# Nanobody substitutions at a mixed polar and nonpolar site on peptidyl-tRNA hydrolase

A surface that mixes carboxylates, small polar groups and aliphatic side chains poses a chemical problem: a binder must cover the nonpolar parts without stranding polar groups away from water or a partner. The site examined here, on peptidyl-tRNA hydrolase from Agaricomycotina, was of this kind. All structures and outcomes were model predictions, and experiments might show different effects on binding.

Target sequence: MASGPATNLVPKDNKSTGISDSESQVPRTDAPPKKESPLVMQIVVRRDLLEDSEERSKGWGVGPLMAQVAHAATAVIHETRGDPNTQAYLADLKGMHKLVHQVPNGTALVRLSEVLTTAGVLHHLWVEQPENVPTCLALAPNRRDNKIKKALKKADADKLWQG

Starting nanobody: QVQLVESGGGSVQAGGSLRLSCAASGSTLKNYWVGWYRQAPGKQRELVAAIISNGDADYADFVKGRFTISRDNAKNTVYLQMNSLKPEDTAVYYCKAIDLRKVTSYGLATYWGQGTQVTVSS

In silico complex, binder last:
Amino acid sequence: MASGPATNLVPKDNKSTGISDSESQVPRTDAPPKKESPLVMQIVVRRDLLEDSEERSKGWGVGPLMAQVAHAATAVIHETRGDPNTQAYLADLKGMHKLVHQVPNGTALVRLSEVLTTAGVLHHLWVEQPENVPTCLALAPNRRDNKIKKALKKADADKLWQG
Amino acid sequence: QVQLVESGGGSVQAGGSLRLSCAASGSTLKNYWVGWYRQAPGKQRELVAAIISNGDADYADFVKGRFTISRDNAKNTVYLQMNSLKPEDTAVYYCKAIDLRKVTSYGLATYWGQGTQVTVSS
Repeated sequence: MASGPATNLVPKDNKSTGISDSESQVPRTDAPPKKESPLVMQIVVRRDLLEDSEERSKGWGVGPLMAQVAHAATAVIHETRGDPNTQAYLADLKGMHKLVHQVPNGTALVRLSEVLTTAGVLHHLWVEQPENVPTCLALAPNRRDNKIKKALKKADADKLWQG
Repeated sequence: QVQLVESGGGSVQAGGSLRLSCAASGSTLKNYWVGWYRQAPGKQRELVAAIISNGDADYADFVKGRFTISRDNAKNTVYLQMNSLKPEDTAVYYCKAIDLRKVTSYGLATYWGQGTQVTVSS
């Protein structure tokens, strides 16, 4: 008697099959799936690091600014790797859509991070070391629902990068 | 762990000036984002001015040109110089600090003072 008969609970549970059938009979009148909005990552970049400022005598430029974007995007993906949206985003590498938004300076990035935190929106604010300066913020992949749109607007961070 | 104590509030006639101080202990503010907020009775708390570690400052439109935020790292203190005060500036003013070294996807390490009252009479 190998561990016995108990396994009869499992197999022909052809109920899995039966359950499948019942799911296939879900009402035909349901609206088409509305969850087809693409996943996007919004990346918010401070504009004053691109142009000359009193604080940026020689340290920045296009190359370093691009590195900040990569830092923020990488960090948010790593920290949210258990989130279903991040997993789905990464499962389709050809469709990793990103939108770049602008804000004027680093103080604005911190304000945005506070608004997003209060709204329960996952994101990462990149703070460049050793200067300890906020440079860029990336939202975790999302479907641009009303919560996210309202948070970006409240923080004056809903403008796409111009230029 | 940082602890913040505001001071410098009080009563003043319209057109007058006050200087608020946010003194920190337990940690240095030089690596913090520091903001002044205010809350009038029945109103939501609103940002007035903020300063980050490199000295960049940002101001709400309603105080631009009248208020100046500054920091003195030797005294571990952030100041709000408030000039040309109006009765609508009457509120409790709060100092907030955010440790920029402890940023995560889950939130910001945030610290609040207990507030100081500013009253501007006509």

Numbering ran sequentially along each chain, without an antibody scheme. All substitutions were made in the binder, each time on the best design so far.

## L100F

With L100F in CDR3, the design ranked far worse than the start. Leucine had rested against target V127 and P134, whereas the variant could not be placed reliably. The rigid, larger ring may have fitted this nonpolar patch poorly.

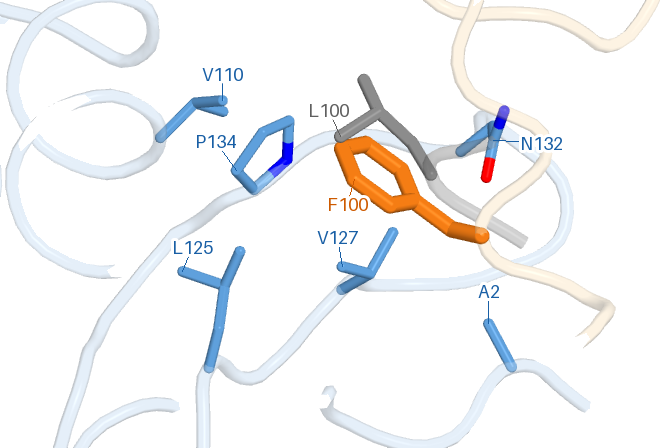
L100F is shown near target V110, V127 and P134, with the old side chain gray, the new one orange and target residues blue. Only one of the repeated predictions is pictured each time, with dashes for its possible hydrogen bonds; a bond that most other predictions lack is treated as absent in the text.

## G107R/L108F

The CDR3 pair G107R/L108F was predicted to be very harmful. Binder G107 had grazed target T117, and L108 had lain against S113 and E114 of the same target helix. No dependable binding mode emerged, possibly because added bulk crowded that helix.

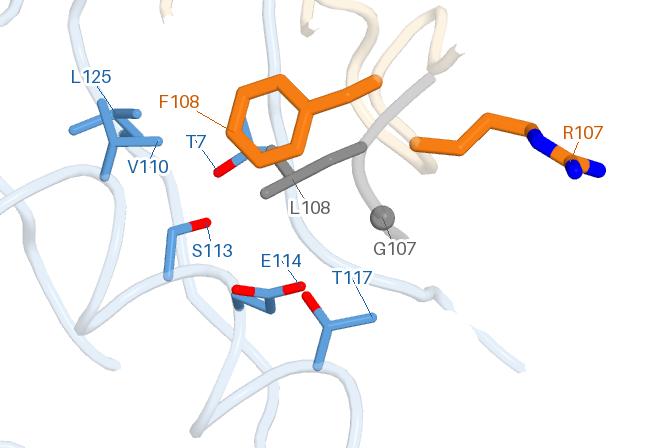
G107R/L108F is shown with target S113, E114 and T117.

## S105R/L108Y

The modelled interface deteriorated sharply with S105R/L108Y in CDR3. Binder S105 had hydrogen-bonded to target E79 and the backbone of target H123, a close arrangement that arginine seemed unlikely to reproduce. The variant's placement was uncertain, and the tyrosine could also have contributed.

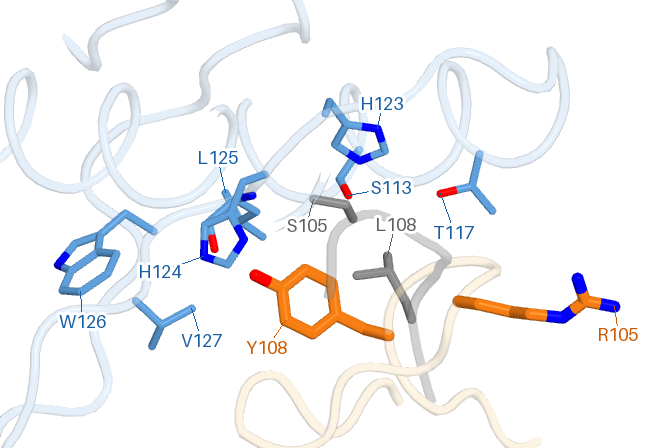
S105R/L108Y is overlaid on the earlier pose, with target S113, T117, H123 and L125.

## D56G/I98N

Combining D56G in CDR2 with I98N in CDR3 gave a design expected to be a much weaker binder. Binder D56 had formed a salt bridge with target R46 while lying near the like-charged D48, and binder I98 had brushed target V110 and E114. Without a trustworthy pose or single substitutions, the losses of charge and of nonpolar surface could not be separated.

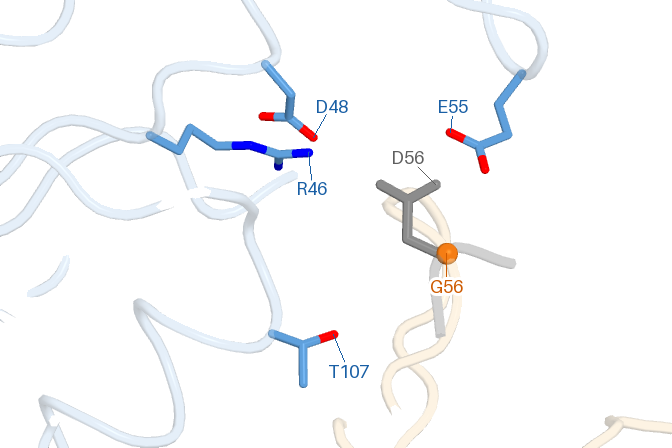
D56G is shown with target R46, D48, E55 and T107.

## D56I/G107V

D56I/G107V ranked worse than the start. It removed the carboxylate that had paired with target R46 and put a branched side chain in place of the glycine near target T117. The resulting contacts were too uncertain to interpret.

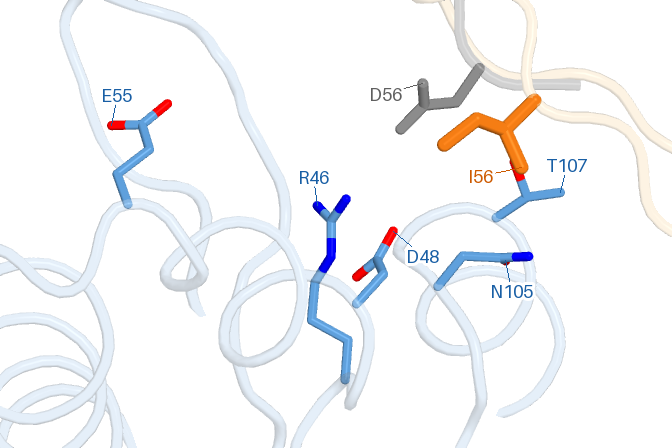
D56I is shown with target R46, D48, N105 and T107.

## T104H

On its own, T104H in CDR3 was predicted to be harmful. Threonine had made only glancing contact with target E79, H123 and H124, and the variant had no reliable placement, so the contacts did not explain the loss.

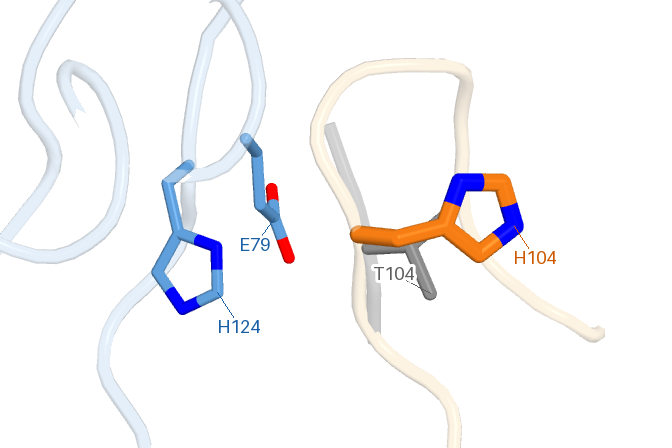
T104H is shown beside target E79 and H124.

## S105R/Y106F

The design carrying S105R/Y106F ranked far worse. Binder Y106 had leaned on target L122 and hydrogen-bonded to the backbone of target E79, so both substitutions removed hydroxyls directed at that glutamate. Either this loss or the length of arginine may have left the pose undefined.

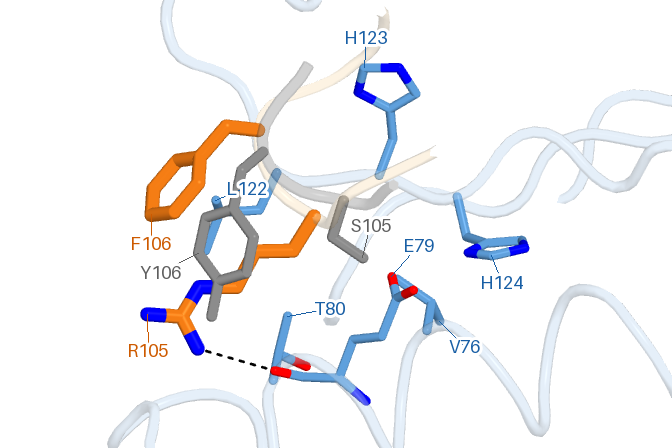
S105R/Y106F is shown with target E79, T80, L122 and H123.

## T104Y/S105L

With T104Y/S105L, the modelled interface deteriorated, and the start remained the best design so far. Small residues beside target E79 and H123 became bulky ones, and no credible pose resulted. Together with the earlier designs, this suggested limited room along this part of CDR3.

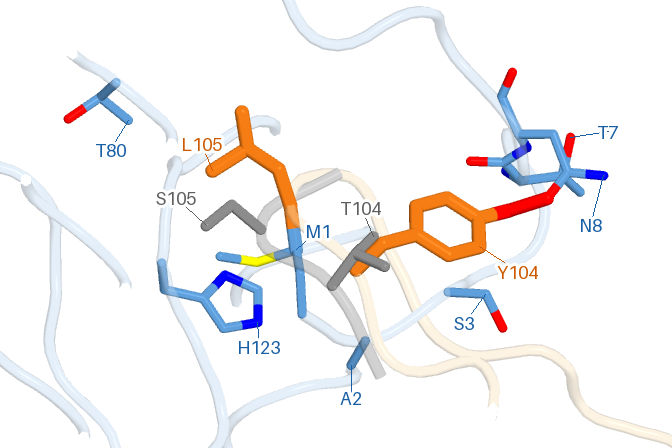
T104Y/S105L is shown with target T80, H123 and residues near the N terminus.

## K96E/L108T

K96E/L108T in CDR3 ranked better and was carried forward. The local contacts did not explain why: the salt bridge from binder K96 to target E114 gave way to neighboring like charges, and T108 kept no steady contact where leucine had met target S113 and E114.

Elsewhere, binder A50 came against target T107, while binder D58 gained contact with target N105 and a hydrogen bond to T107. A shift in seating may have outweighed the local costs, but neither substitution could be credited alone.

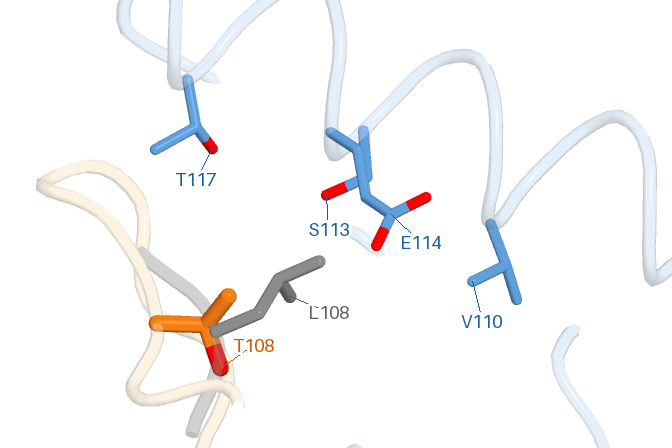
L108T is shown with target V110, S113, E114 and T117.

## V103T/T104S/S105A

The modelled interface improved with V103T/T104S/S105A, and all three substitutions were kept. In the preceding design, V103 had only skimmed target S113 and L125. Threonine, similar in shape but bearing a hydroxyl, settled against L125 and hydrogen-bonded to its backbone.

Binder S104 remained peripheral. A105 kept its packing and backbone hydrogen bond with target E79, but lost the serine hydroxyl's bonds and, in this model, the backbone pairing with target H123. The new bond to the target strand may have compensated.

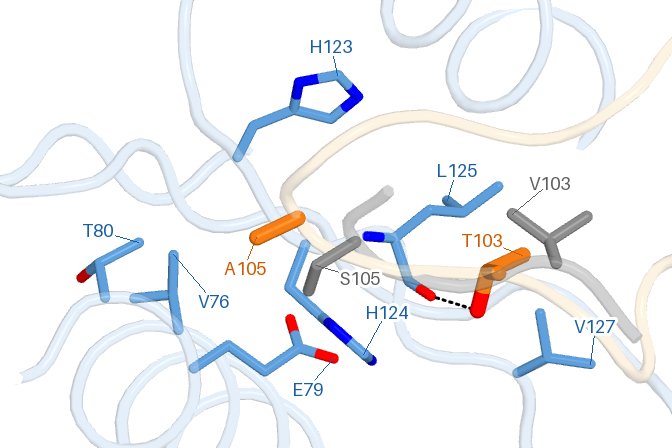
V103T/S105A is shown with target E79, H123, H124 and L125.

## S53L/I98E

S53L/I98E was expected to yield a much weaker binder and was dropped. S53 in CDR2 had hydrogen-bonded to the side chain and backbone of target N132, which a leucine side chain could not do. Binder I98 had rested on target E114, where glutamate risked repulsion. Both explanations remained tentative because the variant's pose was unresolved.

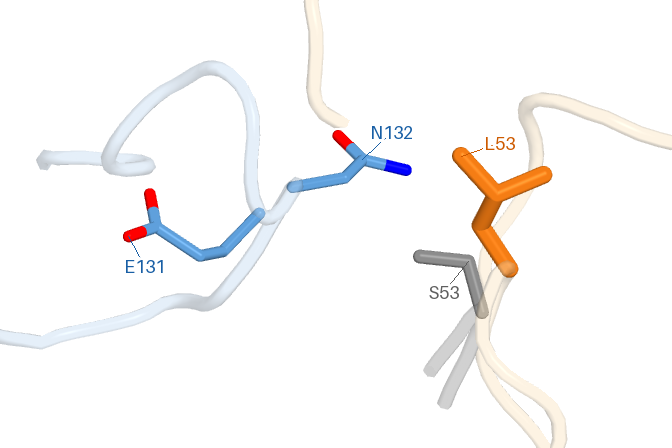
S53L is shown beside target E131 and N132.

## D56Y/T103W

Against the best design so far, D56Y/T103W ranked far worse. Binder D56 had by then formed a salt bridge with target R56, and binder T103 had engaged the backbone of target L125. Large aromatics replaced both polar groups, and the binder could no longer be positioned with confidence.

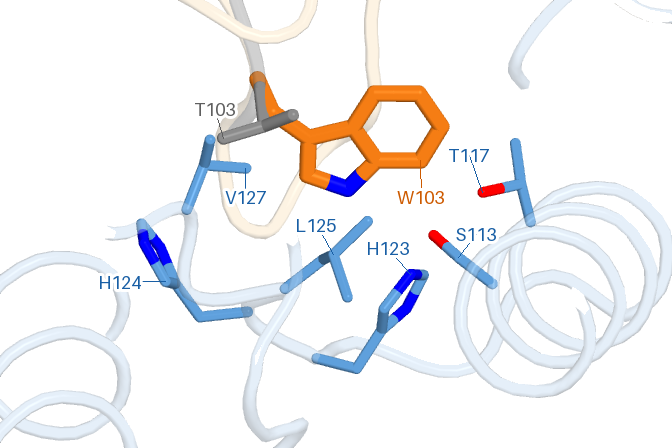
T103W is shown with target S113, H123, L125 and V127.

## W33F/T110G

W33F in CDR1 with T110G in CDR3 was predicted to be helpful, and the pair was retained. Phenylalanine preserved the packing against target T107 and V110 but gave up tryptophan's hydrogen bond to T107. Binder position 110 stayed in marginal contact with target E114.

Binder T108 meanwhile gained a hydrogen bond to target S113 and, through its backbone, another to target T117. The smaller ring or a more flexible loop may have allowed this approach.

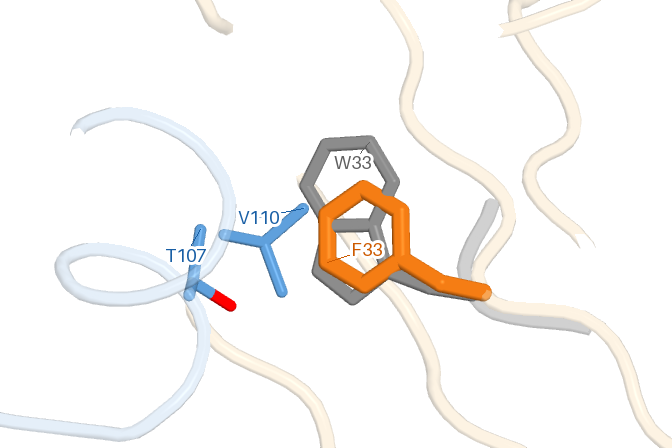
W33F is shown against target T107 and V110.

## I52F

I52F in CDR2 ranked better and became the best design so far. Isoleucine had scarcely reached target V133 and P134, whereas phenylalanine lay against both and extended to target G106 and V110. The ring appeared to fill a largely nonpolar space between helix and strand.

Binder L47 also gained contact with target T107, and binder D58 bonded to the T107 backbone while approaching the like-charged target D48. Binder N54 and L100 lost their respective contacts with target V133 and P134.

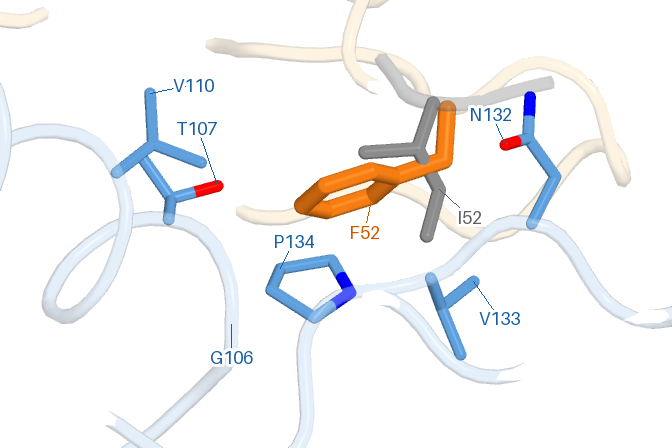
I52F is shown with target G106, V110, V133 and P134.

## R101F

The modelled interface deteriorated greatly with R101F in CDR3. Arginine had only lightly touched target Q129 and N132. Phenylalanine contacted target V110, V127, N132 and P134, but with the binder in a different pose. The ring may have competed for surface already covered by binder F52 and L100.

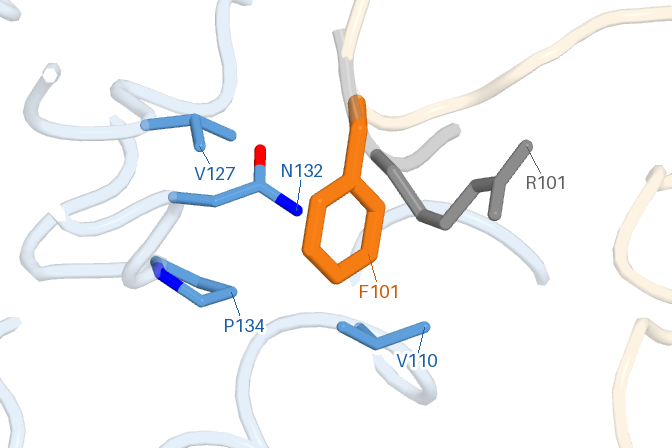
R101F is shown with target V110, V127, N132 and P134, with the old binder overlaid on the new pose.

## D56K

The charge reversal D56K was predicted to be harmless, ranking about the same, and was not adopted. Aspartate had by then only grazed target V133, and lysine made similarly faint contact with target D48 and E55. Binder F52 traded target V133 for T107, and binder D58 was no longer close to target D48. Charge at binder position 56 thus seemed unimportant in this background.

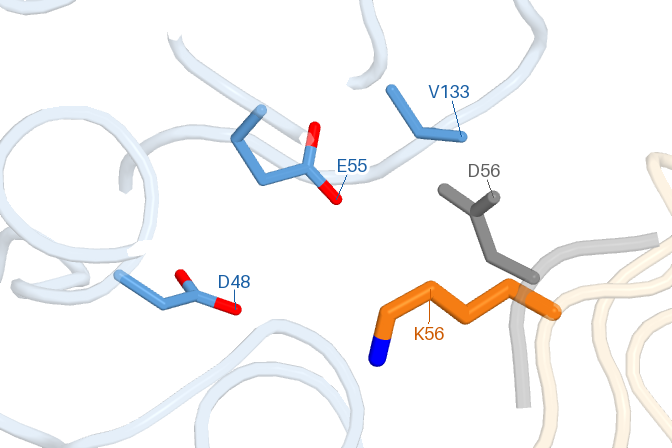
D56K is shown with target D48, E55 and V133.

## The overall best design

The overall best design carried W33F/I52F/K96E/V103T/T104S/S105A/L108T/T110G. It ranked far better than the start, and its interface was predicted with confidence.

Final sequence: QVQLVESGGGSVQAGGSLRLSCAASGSTLKNYFVGWYRQAPGKQRELVAAIFSNGDADYADFVKGRFTISRDNAKNTVYLQMNSLKPEDTAVYYCEAIDLRKTSAYGTAGYWGQGTQVTVSS

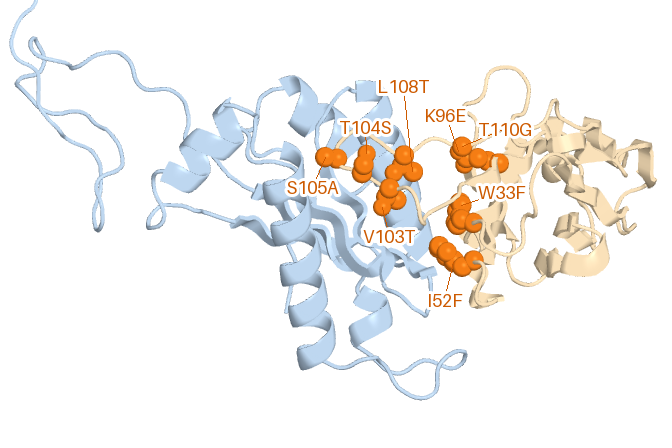
The whole final complex is shown with the target pale blue, the binder pale orange and side chains that differ from the start as orange spheres.

## What the predictions favored

The predictions favored a nonpolar center over target T107, V110, V127, V133 and P134. The binder supplied it through aromatic F33 and F52 and aliphatic L47, A50 and L100. Among the retained substitutions, only I52F was tested alone.

Around this center, the favored design used short polar side chains and backbone hydrogen bonds. Binder N31 and S53 engaged target N132, D58 engaged target T107, T103 reached the backbone of target L125, and T108 bonded to target S113 and T117. Alanine sufficed at binder position 105, whose backbone bonded to both target E79 and H123 in the final model. Binder I98 and Y106 added packing against target E114 and L122, respectively.

The predictions disfavored phenylalanine at binder positions 100 and 101 and histidine at 104. Designs with larger residues at 53, 103, 105, 107 or 108, or polar ones at 98, also fared poorly, although those substitutions always came in pairs. Neither starting salt bridge survived in the best design, suggesting that close fit and hydrogen bonding counted for more than charge pairing at this site.